# Designing a minibinder against an Avibacterium YgiT-family protein

The target was a putative zinc finger/helix-turn-helix protein of the YgiT family from Avibacterium, or possibly one domain of it.

Target sequence: MERNLFEELKQGLEQMQAHLEGKTTLKTIERELPAEMGEISANEVKSIREKLNLSQSVFAKKLRMSVRTYQGWEQGKTTPNKQATLLLKMIERSPQTFEEIASL

Starting binder sequence: SEEFIRMTLILANSYLSDILSTNDKEELKEFLPMFKFLLKILEKVVDKEEEKRFAKDALKLVDRYEKKFLN

Predicted complex (target, then binder):
Amino acid sequence: MERNLFEELKQGLEQMQAHLEGKTTLKTIERELPAEMGEISANEVKSIREKLNLSQSVFAKKLRMSVRTYQGWEQGKTTPNKQATLLLKMIERSPQTFEEIASL
Amino acid sequence: SEEFIRMTLILANSYLSDILSTNDKEELKEFLPMFKFLLKILEKVVDKEEEKRFAKDALKLVDRYEKKFLN
């Protein structure tokens, strides 16, 4: 059976609501990430941005992250975490869709 | 595309799981902005009005959560 991802999100938000209201305590919840969650190199991060024809500052702002954090990724000083890696790989697969969404 | 929506949902669920598993304000400062960003993407890319409304309501909840736990 394929995961019902919307229902999972709804259930998690219900837990967030309950915690906000003081009705529950935090608990560990594990979610599987896609198999393609390998590491992403600094050169790959840079390539994704350059294909979109965006400056580091603009790209970081569209991703809702600090420019300094983003620059560290491109310089190889730090590595994106598992979630940021997936986001960057999603953008690599669908740059046009990302540009439309990032205009938010 | 359906695959983009699926990946957005997988990522949103992963961030939400991490948010609900931590009391660390520094982790929350990292996770909450990205979760909100993913919900805004979801609102734009889903087709059904009820799904768009769900994403909008979720954003309001996350804003309240952020205010309570990050001040």
């Amino acid at each position: 059976m394929e995961r019902n991802l919307f229902e999972e999100l709804k259930q998690g938000l219900e837990q967030m609501q309950a915690h906000l209201e003081g009705k529950t305590t935090l608990k560990t919840i594990e979610r599987e990430l896609p198999a393609e969650m390998g590491e992403i190199s600094a050169n790959e991060v840079k390539s994704i941005r350059e294909k979109l024809n965006l400056s580091q500052s603009v790209f970081a702002k569209k991703l809702r992250m600090s420019v300094r954090t983003y620059q560290g990724w491109e310089q190889g000083k730090t590595t994106p975490n598992k979630q940021a890696t997936l986001l960057l790989k999603m953008i690599e697969r669908s740059p046009q869709t990302f540009e439309e969404i990032a205009s938010l | 595309s359906e695959e983009f929506i699926r990946m957005t949902l997988i990522l949103a669920n992963s961030y939400l799981s991490d948010i609900l598993s931590t009391n660390d304000k520094e982790e929350l400062k990292e996770f909450l902005p990205m979760f909100k960003f993913l919900l805004k993407i979801l609102e734009k890319v889903v087709d059904k009005e009820e799904e768009k409304r769900f994403a909008k309501d979720a954003l309001k909840l996350v804003d309240r959560y952020e205010k309570k736990f990050l001040n």

All structures and binding effects described here were computed, and none was measured.

## The rim of helix 2 and the middle of helix 1

The first trial made the mutation E30N, which our model suggested had little effect on recognition of the target. The binder's E30, in helix 2, only grazed target N81, and the asparagine found no lasting partner. With so little contact, there was probably little to lose by removing the charge. The starting sequence remained the working design.

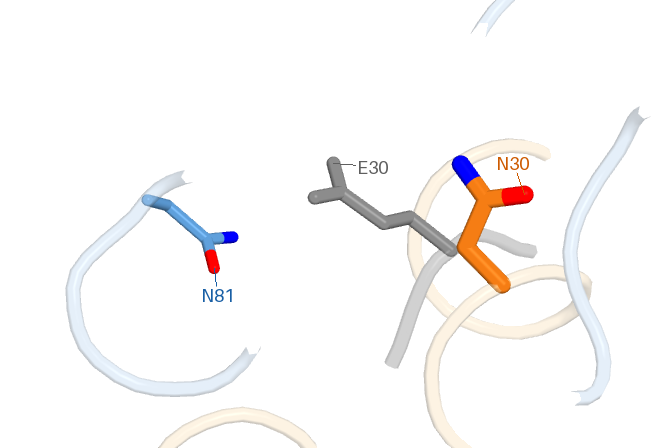
E30N beside target N81, with the old side chain in gray, the new one in orange and the target in blue. These views use one predicted model apiece and draw its polar contacts as dashes; the text counts only contacts that most of the models share.

Predicted binding after N13M was about the same. The binder's asparagine, in helix 1, had hydrogen-bonded to the backbone of target L5 and L9 while resting against E8 and L9. Methionine gave up those bonds and lay against target L5, E8 and L9. Elsewhere, binder L16 reached target M16, while binder S21 and R64 lost hydrogen bonds. Added nonpolar contact may have offset the polar losses. N13 stayed.

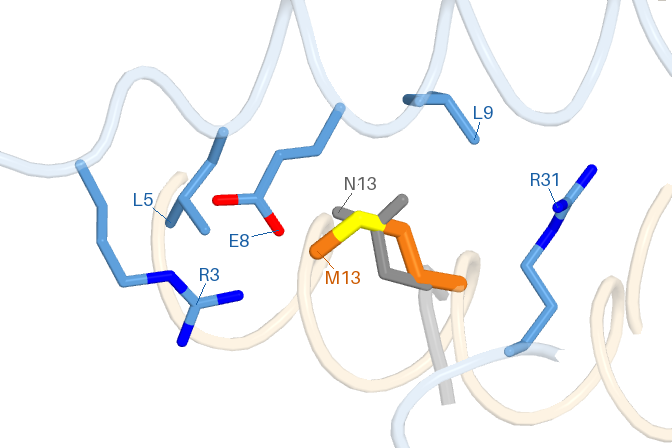
N13M with target L5, E8, L9 and R31.

The thing to know about L9G is that it left the modelled interaction essentially alone. The binder's leucine had covered target L5 and F6, whereas glycine only brushed L5. Losing a hydrophobic side chain usually costs something, and glycine tends to destabilize helices, so the contacts did not readily explain this tolerance. The leucine was retained.

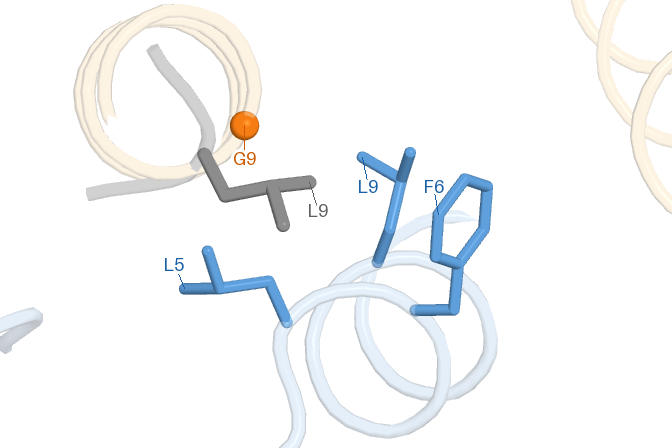
L9G facing target L5, F6 and L9.

## Helix 2 and the end of helix 3

Our model suggested that F37I enhanced recognition of the target. Phenylalanine and isoleucine both rested against target R64, but binder I41, a turn farther along helix 2, gained contact with target E100. The smaller side chain may have let the helix settle more snugly, in which case the benefit came through a neighbor. F37I entered the working design.

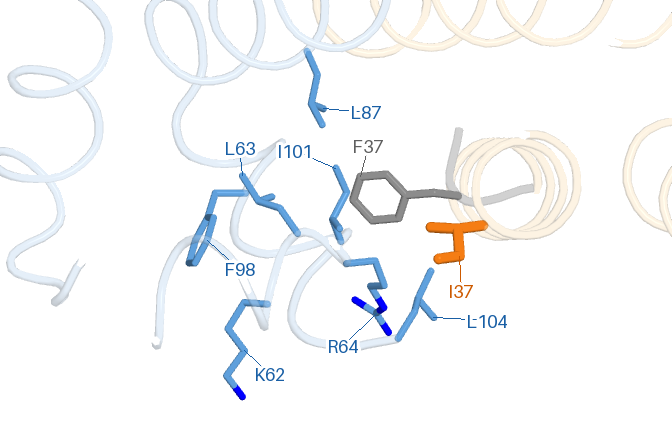
F37I among target residues including L63, R64, I101 and L104.

After F69M, binding was predicted to be about the same. At the end of helix 3, the binder's aromatic ring had lain against target H19 and L20, and the more flexible methionine kept only a faint contact with H19. This packing apparently contributed little, and the mutation was not kept.

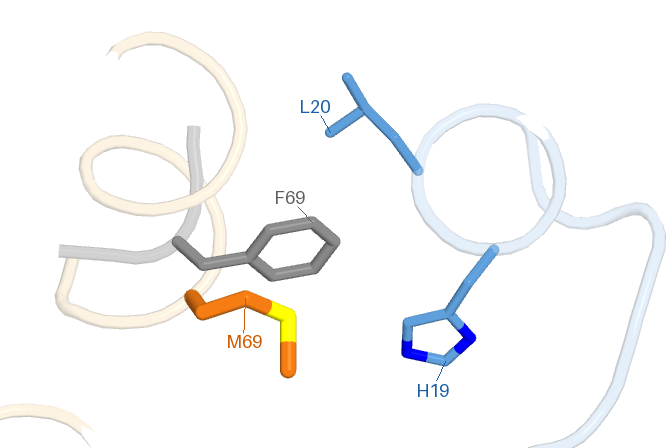
F69M next to target H19 and L20.

## Helix 1 around target Q83 and L13

The thing to know about Y15K is that it greatly weakened the predicted interaction. Binder Y15 had leaned on target Q83, but the lysine variant could not be placed reliably on the target, so its contacts were unknown. Losing the broad ring, or putting a positive charge near target K82, might have been responsible. The working design kept its tyrosine.

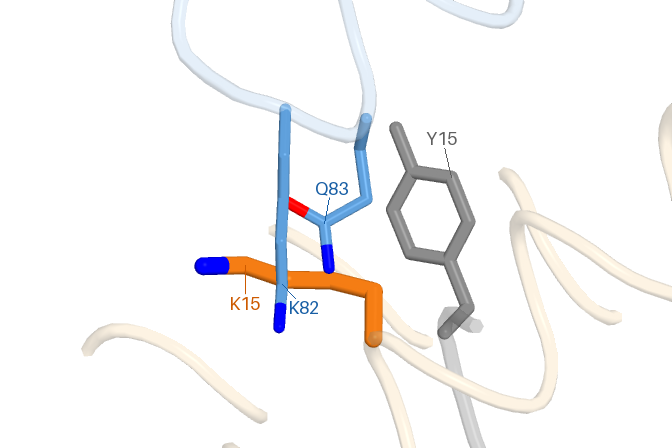
Y15K, laid onto the earlier design's pose, with target K82 and Q83.

Our model suggested that L16I made little difference to recognition. Binder L16 sat against target G12 and L13, where glycine's lack of a side chain leaves room for a partner's. Isoleucine preserved those contacts and added target M16, while binder M34 reached target I101. Either hydrophobic shape seemed to fit, and leucine stayed.

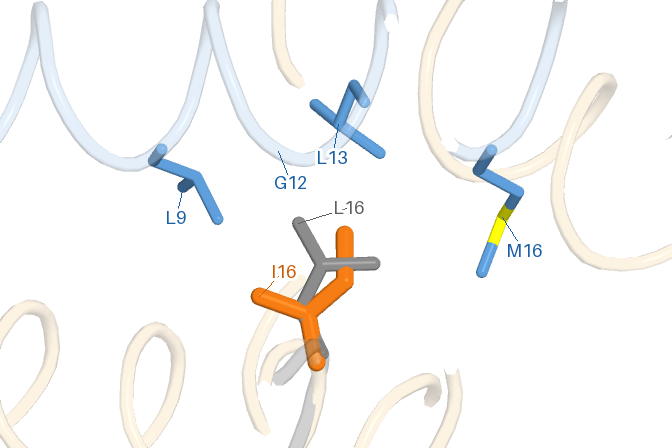
L16I opposite target L9, G12, L13 and M16.

Computed binding after D18M was about the same. The binder's aspartate had formed a salt bridge with target K82 and a hydrogen bond with Q83, whereas methionine only skimmed Q83. Binder Y15 also lost its contact with target Q83, and binder S21 its bond to the backbone of target K27. The contacts did not show why these losses were tolerated, although exposed polar pairs often gain little over bonding to water. D18 was retained.

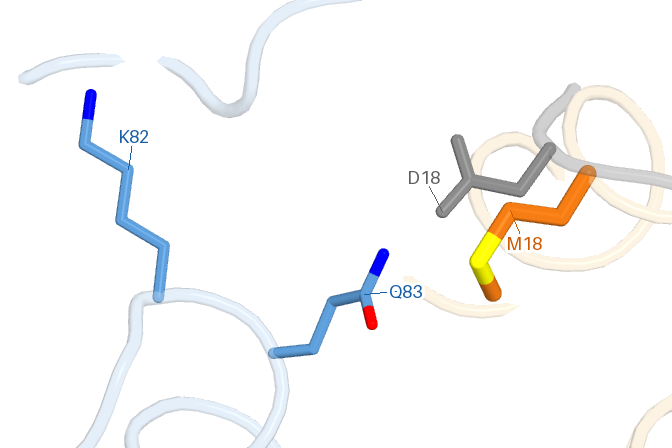
D18M beside target K82 and Q83.

## Helix 3 near the target's N-terminus

The thing to know about E51D is that it left the predicted interaction much as it was. The shorter acid stayed against target F6 and gained a salt bridge with target R3, and binder R6 paired with target E36. However, like charges also drew together, binder E2 with target E2 and binder K48 with target R3. Attraction and repulsion may have cancelled, and the mutation was set aside.

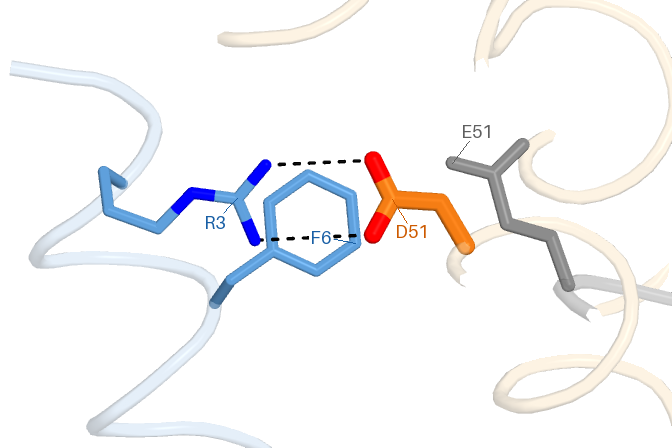
E51D with target R3 and F6.

## Helices 1 and 2 against the target's C-terminal region and long loop

Our model suggested that L11S/I37Q hindered recognition of the target. Binder L11 had nestled among target Q83, L86, L87 and M90, but serine reached only L86. At binder position 37, glutamine exchanged target R64 for I101 and L104. A small polar residue in a largely hydrophobic patch was a plausible cause of the decline, though the trial could not separate the two mutations. Neither was kept.

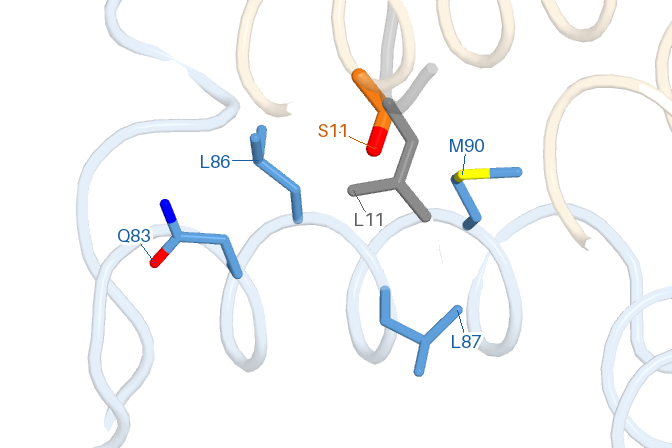
L11S among target Q83, L86, L87 and M90.

Predicted binding after K40R was stronger. The binder's lysine, in helix 2, had made only glancing contact with target L104, whereas arginine formed a salt bridge with target E100. Since both residues are positive, the gain probably reflected arginine's longer reach and its flat guanidinium group, which pairs well with a carboxylate. K40R joined F37I in the working design.

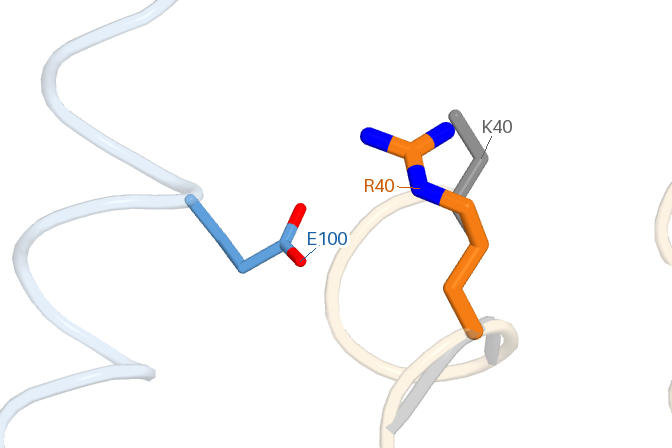
K40R and target E100, with the old binder laid onto the new pose.

The thing to know about T8A/I10N is that it strengthened the modelled interaction. Alanine at binder position 8 kept little of threonine's contact with target M90. At position 10, asparagine still touched target L5 and P34, let go of M37 and L86, and made hydrogen bonds with target R31, including a backbone bond. Binder N13 and S14 also settled against target R31 and L33, respectively.

Loops often leave polar groups available for bonding, so asparagine may have helped secure this stretch of the target. Alanine also favors a helix more than threonine does, and neither mutation was tested alone. Both were carried forward.

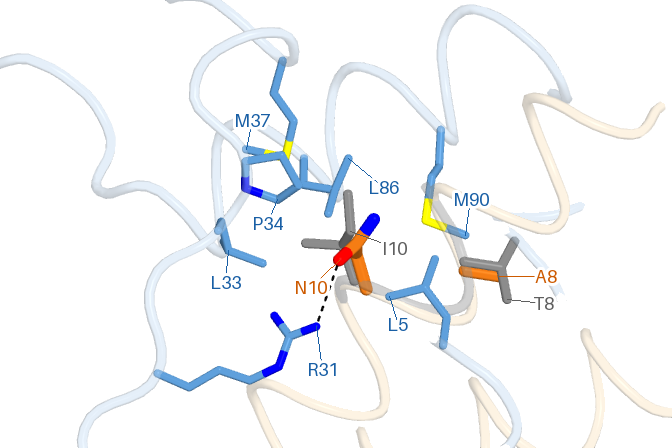
T8A/I10N with target residues including L5, R31, P34 and M90.

## Helix 1 between the long loop and target Q83

Our model suggested that L11F severely hindered recognition. The binder's leucine had contacted target Q83, L86 and L87, while phenylalanine kept L86 and met P34 and E36 instead. Binder M7 lost target L86 and K89, and the backbone bond between binder N10 and target R31 disappeared. The ring was probably the wrong shape for this site and displaced its neighbors. L11 stayed.

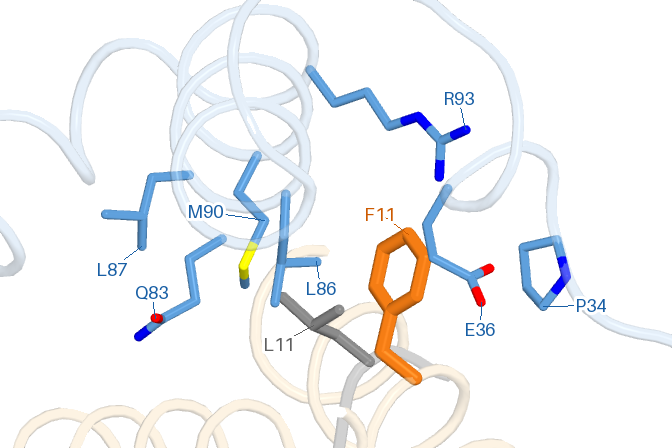
L11F with target residues including P34, E36, Q83, L86 and L87.

After D18N, binding was predicted to be weaker. The binder's aspartate had hydrogen-bonded to target Q83, but asparagine bonded to the backbone of target R31. Again binder M7 lost target L86 and K89, and binder N10 its backbone bond with target R31.

Loss of charge alone was an unlikely explanation, because methionine had been tolerated here, albeit in an earlier working design. Unlike either of those side chains, asparagine can donate hydrogen bonds, and it may have drawn the loop into a less favorable arrangement. The aspartate was kept.

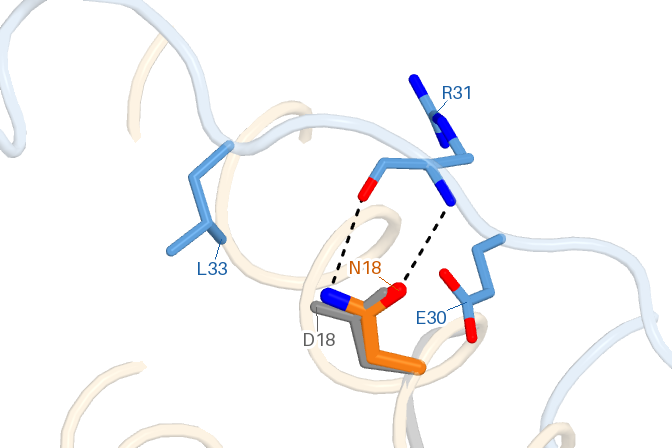
D18N near target E30, R31 and L33, with the old binder laid onto the new pose.

The thing to know about Y15N is that it greatly weakened the computed interaction. Asparagine scarcely reached target Q83, where tyrosine had rested, and binder S17 and L38 lost contact with target R31 and M90, respectively. A neutral replacement had now fared poorly as well as a charged one, which pointed to loss of the ring. Yet the ring's contact with Q83 had vanished harmlessly in D18M, so tyrosine may also have supported the binder's own shape. It remained in place.

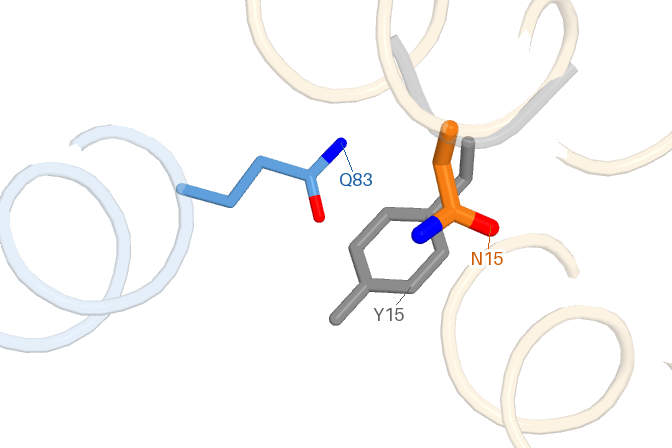
Y15N beside target Q83.

Our model suggested that S17H had little effect on recognition. The binder's serine had hydrogen-bonded to the backbone of target I29, and histidine bonded to target E8 instead. Both touched target R31. One polar link appeared to substitute for another, and the working design kept serine.

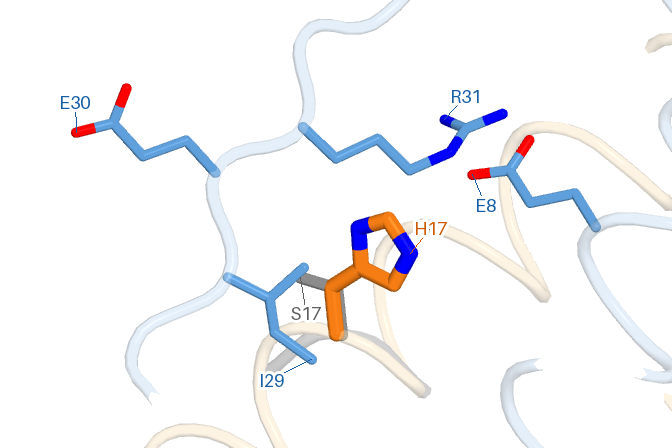
S17H with target E8, I29, E30 and R31.

Predicted binding after L11I was much weaker. Isoleucine touched target L86 and M90 but missed Q83 and L87, which leucine had reached. Binder M7 also lost target L86, and binder M34 lost target L87. Isoleucine matches leucine in size but branches closer to the backbone. Together with the phenylalanine and serine variants, this suggested that the site needed leucine's particular shape as well as its hydrophobicity. The mutation was dropped.

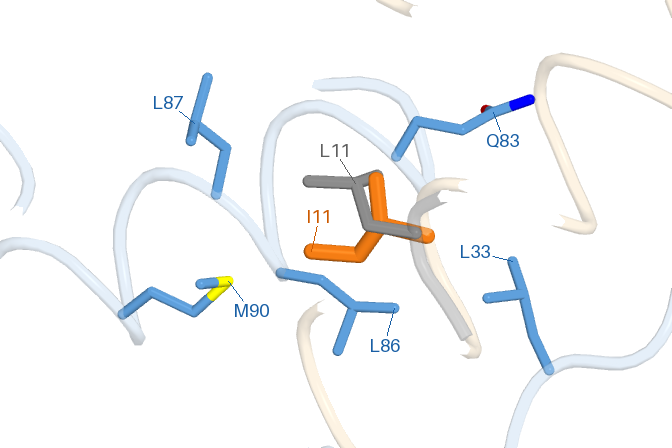
L11I among target L33, Q83, L86, L87 and M90.

## The binder's termini

The thing to know about F69Y is that it left the modelled interaction about where it was. Tyrosine stayed against target H19 and hydrogen-bonded to its side chain and backbone, but lost phenylalanine's contact with target L20. As with methionine earlier, the details at this edge seemed to matter little. F69 was retained.

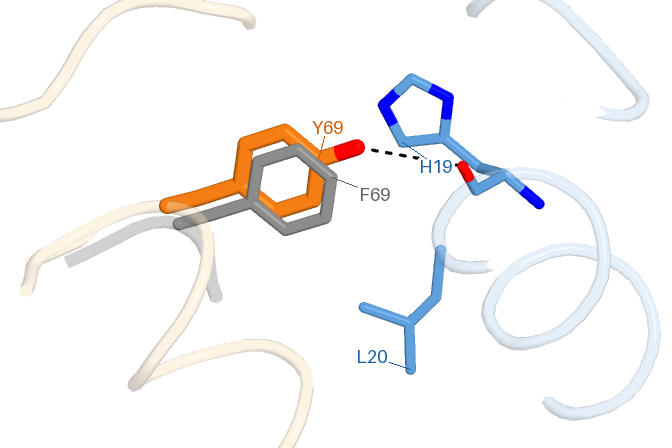
F69Y next to target H19 and L20.

Our model suggested that E2K/F4D hindered recognition of the target. Lysine removed the close approach of binder E2 to the like-charged target E2, but found no stable partner. Aspartate at binder position 4 formed a salt bridge with target R93, replacing the ring's contacts with target M90 and S94. The lost packing may have outweighed the better charge pairing, though neither mutation was isolated. Both were discarded.

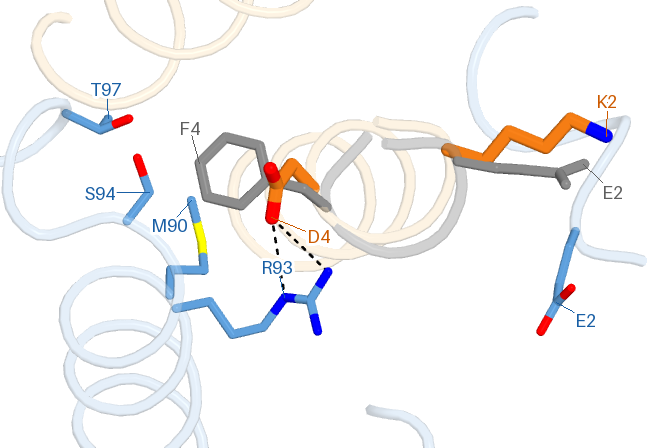
E2K/F4D with target E2, M90, R93, S94 and T97.

## The interface as a whole

The best design carried T8A/I10N/F37I/K40R. It was predicted to bind far better than the starting sequence, and its interface was modelled with confidence.

Final binder sequence: SEEFIRMALNLANSYLSDILSTNDKEELKEFLPMFKILLRILEKVVDKEEEKRFAKDALKLVDRYEKKFLN

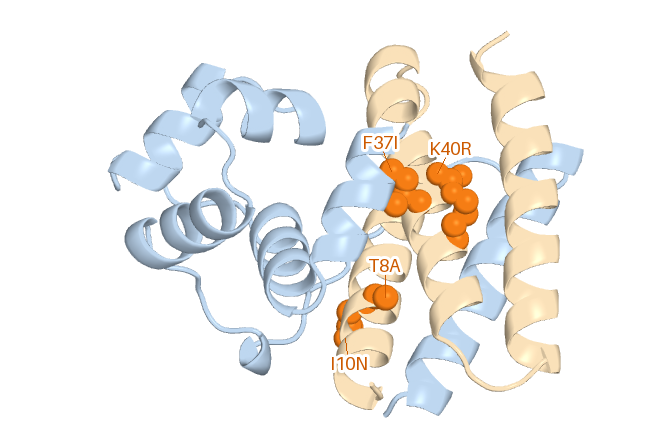
The final complex, with the target in pale blue, the binder in pale orange and the side chains that differ from the start as orange spheres.

The predictions favored a binder anchored by helix 1. Their clearest preferences were leucine at position 11, against target Q83, L86 and L87, and tyrosine at position 15, where no other aromatic residue was tried. Binder F4 and M7 supplied hydrophobic cover around target M90. Toward the target's long loop, the favored combination was a hydrogen-bonding asparagine at position 10, facing target R31, together with alanine at position 8.

On helix 2, the predictions favored isoleucine over phenylalanine at position 37, which finally lay against target E100, I101 and L104. They also favored arginine at position 40, although in the final model the salt bridge to target E100 came from binder K44, so that particular pairing was uncertain. On helix 3, binder F54, A58, L61 and Y65 covered the hydrophobic stripe of target F6, L9, L13 and M16, but no trial tested them. Binder positions 9, 13, 16, 17, 30, 51 and 69 tolerated the replacements tried without clear benefit.

The predictions argued against isoleucine or phenylalanine at binder position 11, lysine or asparagine at 15, and asparagine at 18. Less certainly, because they came in paired mutations, they also disfavored serine at 11 and aspartate at 4. Overall, they favored preserving the close hydrophobic fit around target L86, L87 and M90, and adding polar contacts only where that fit survived.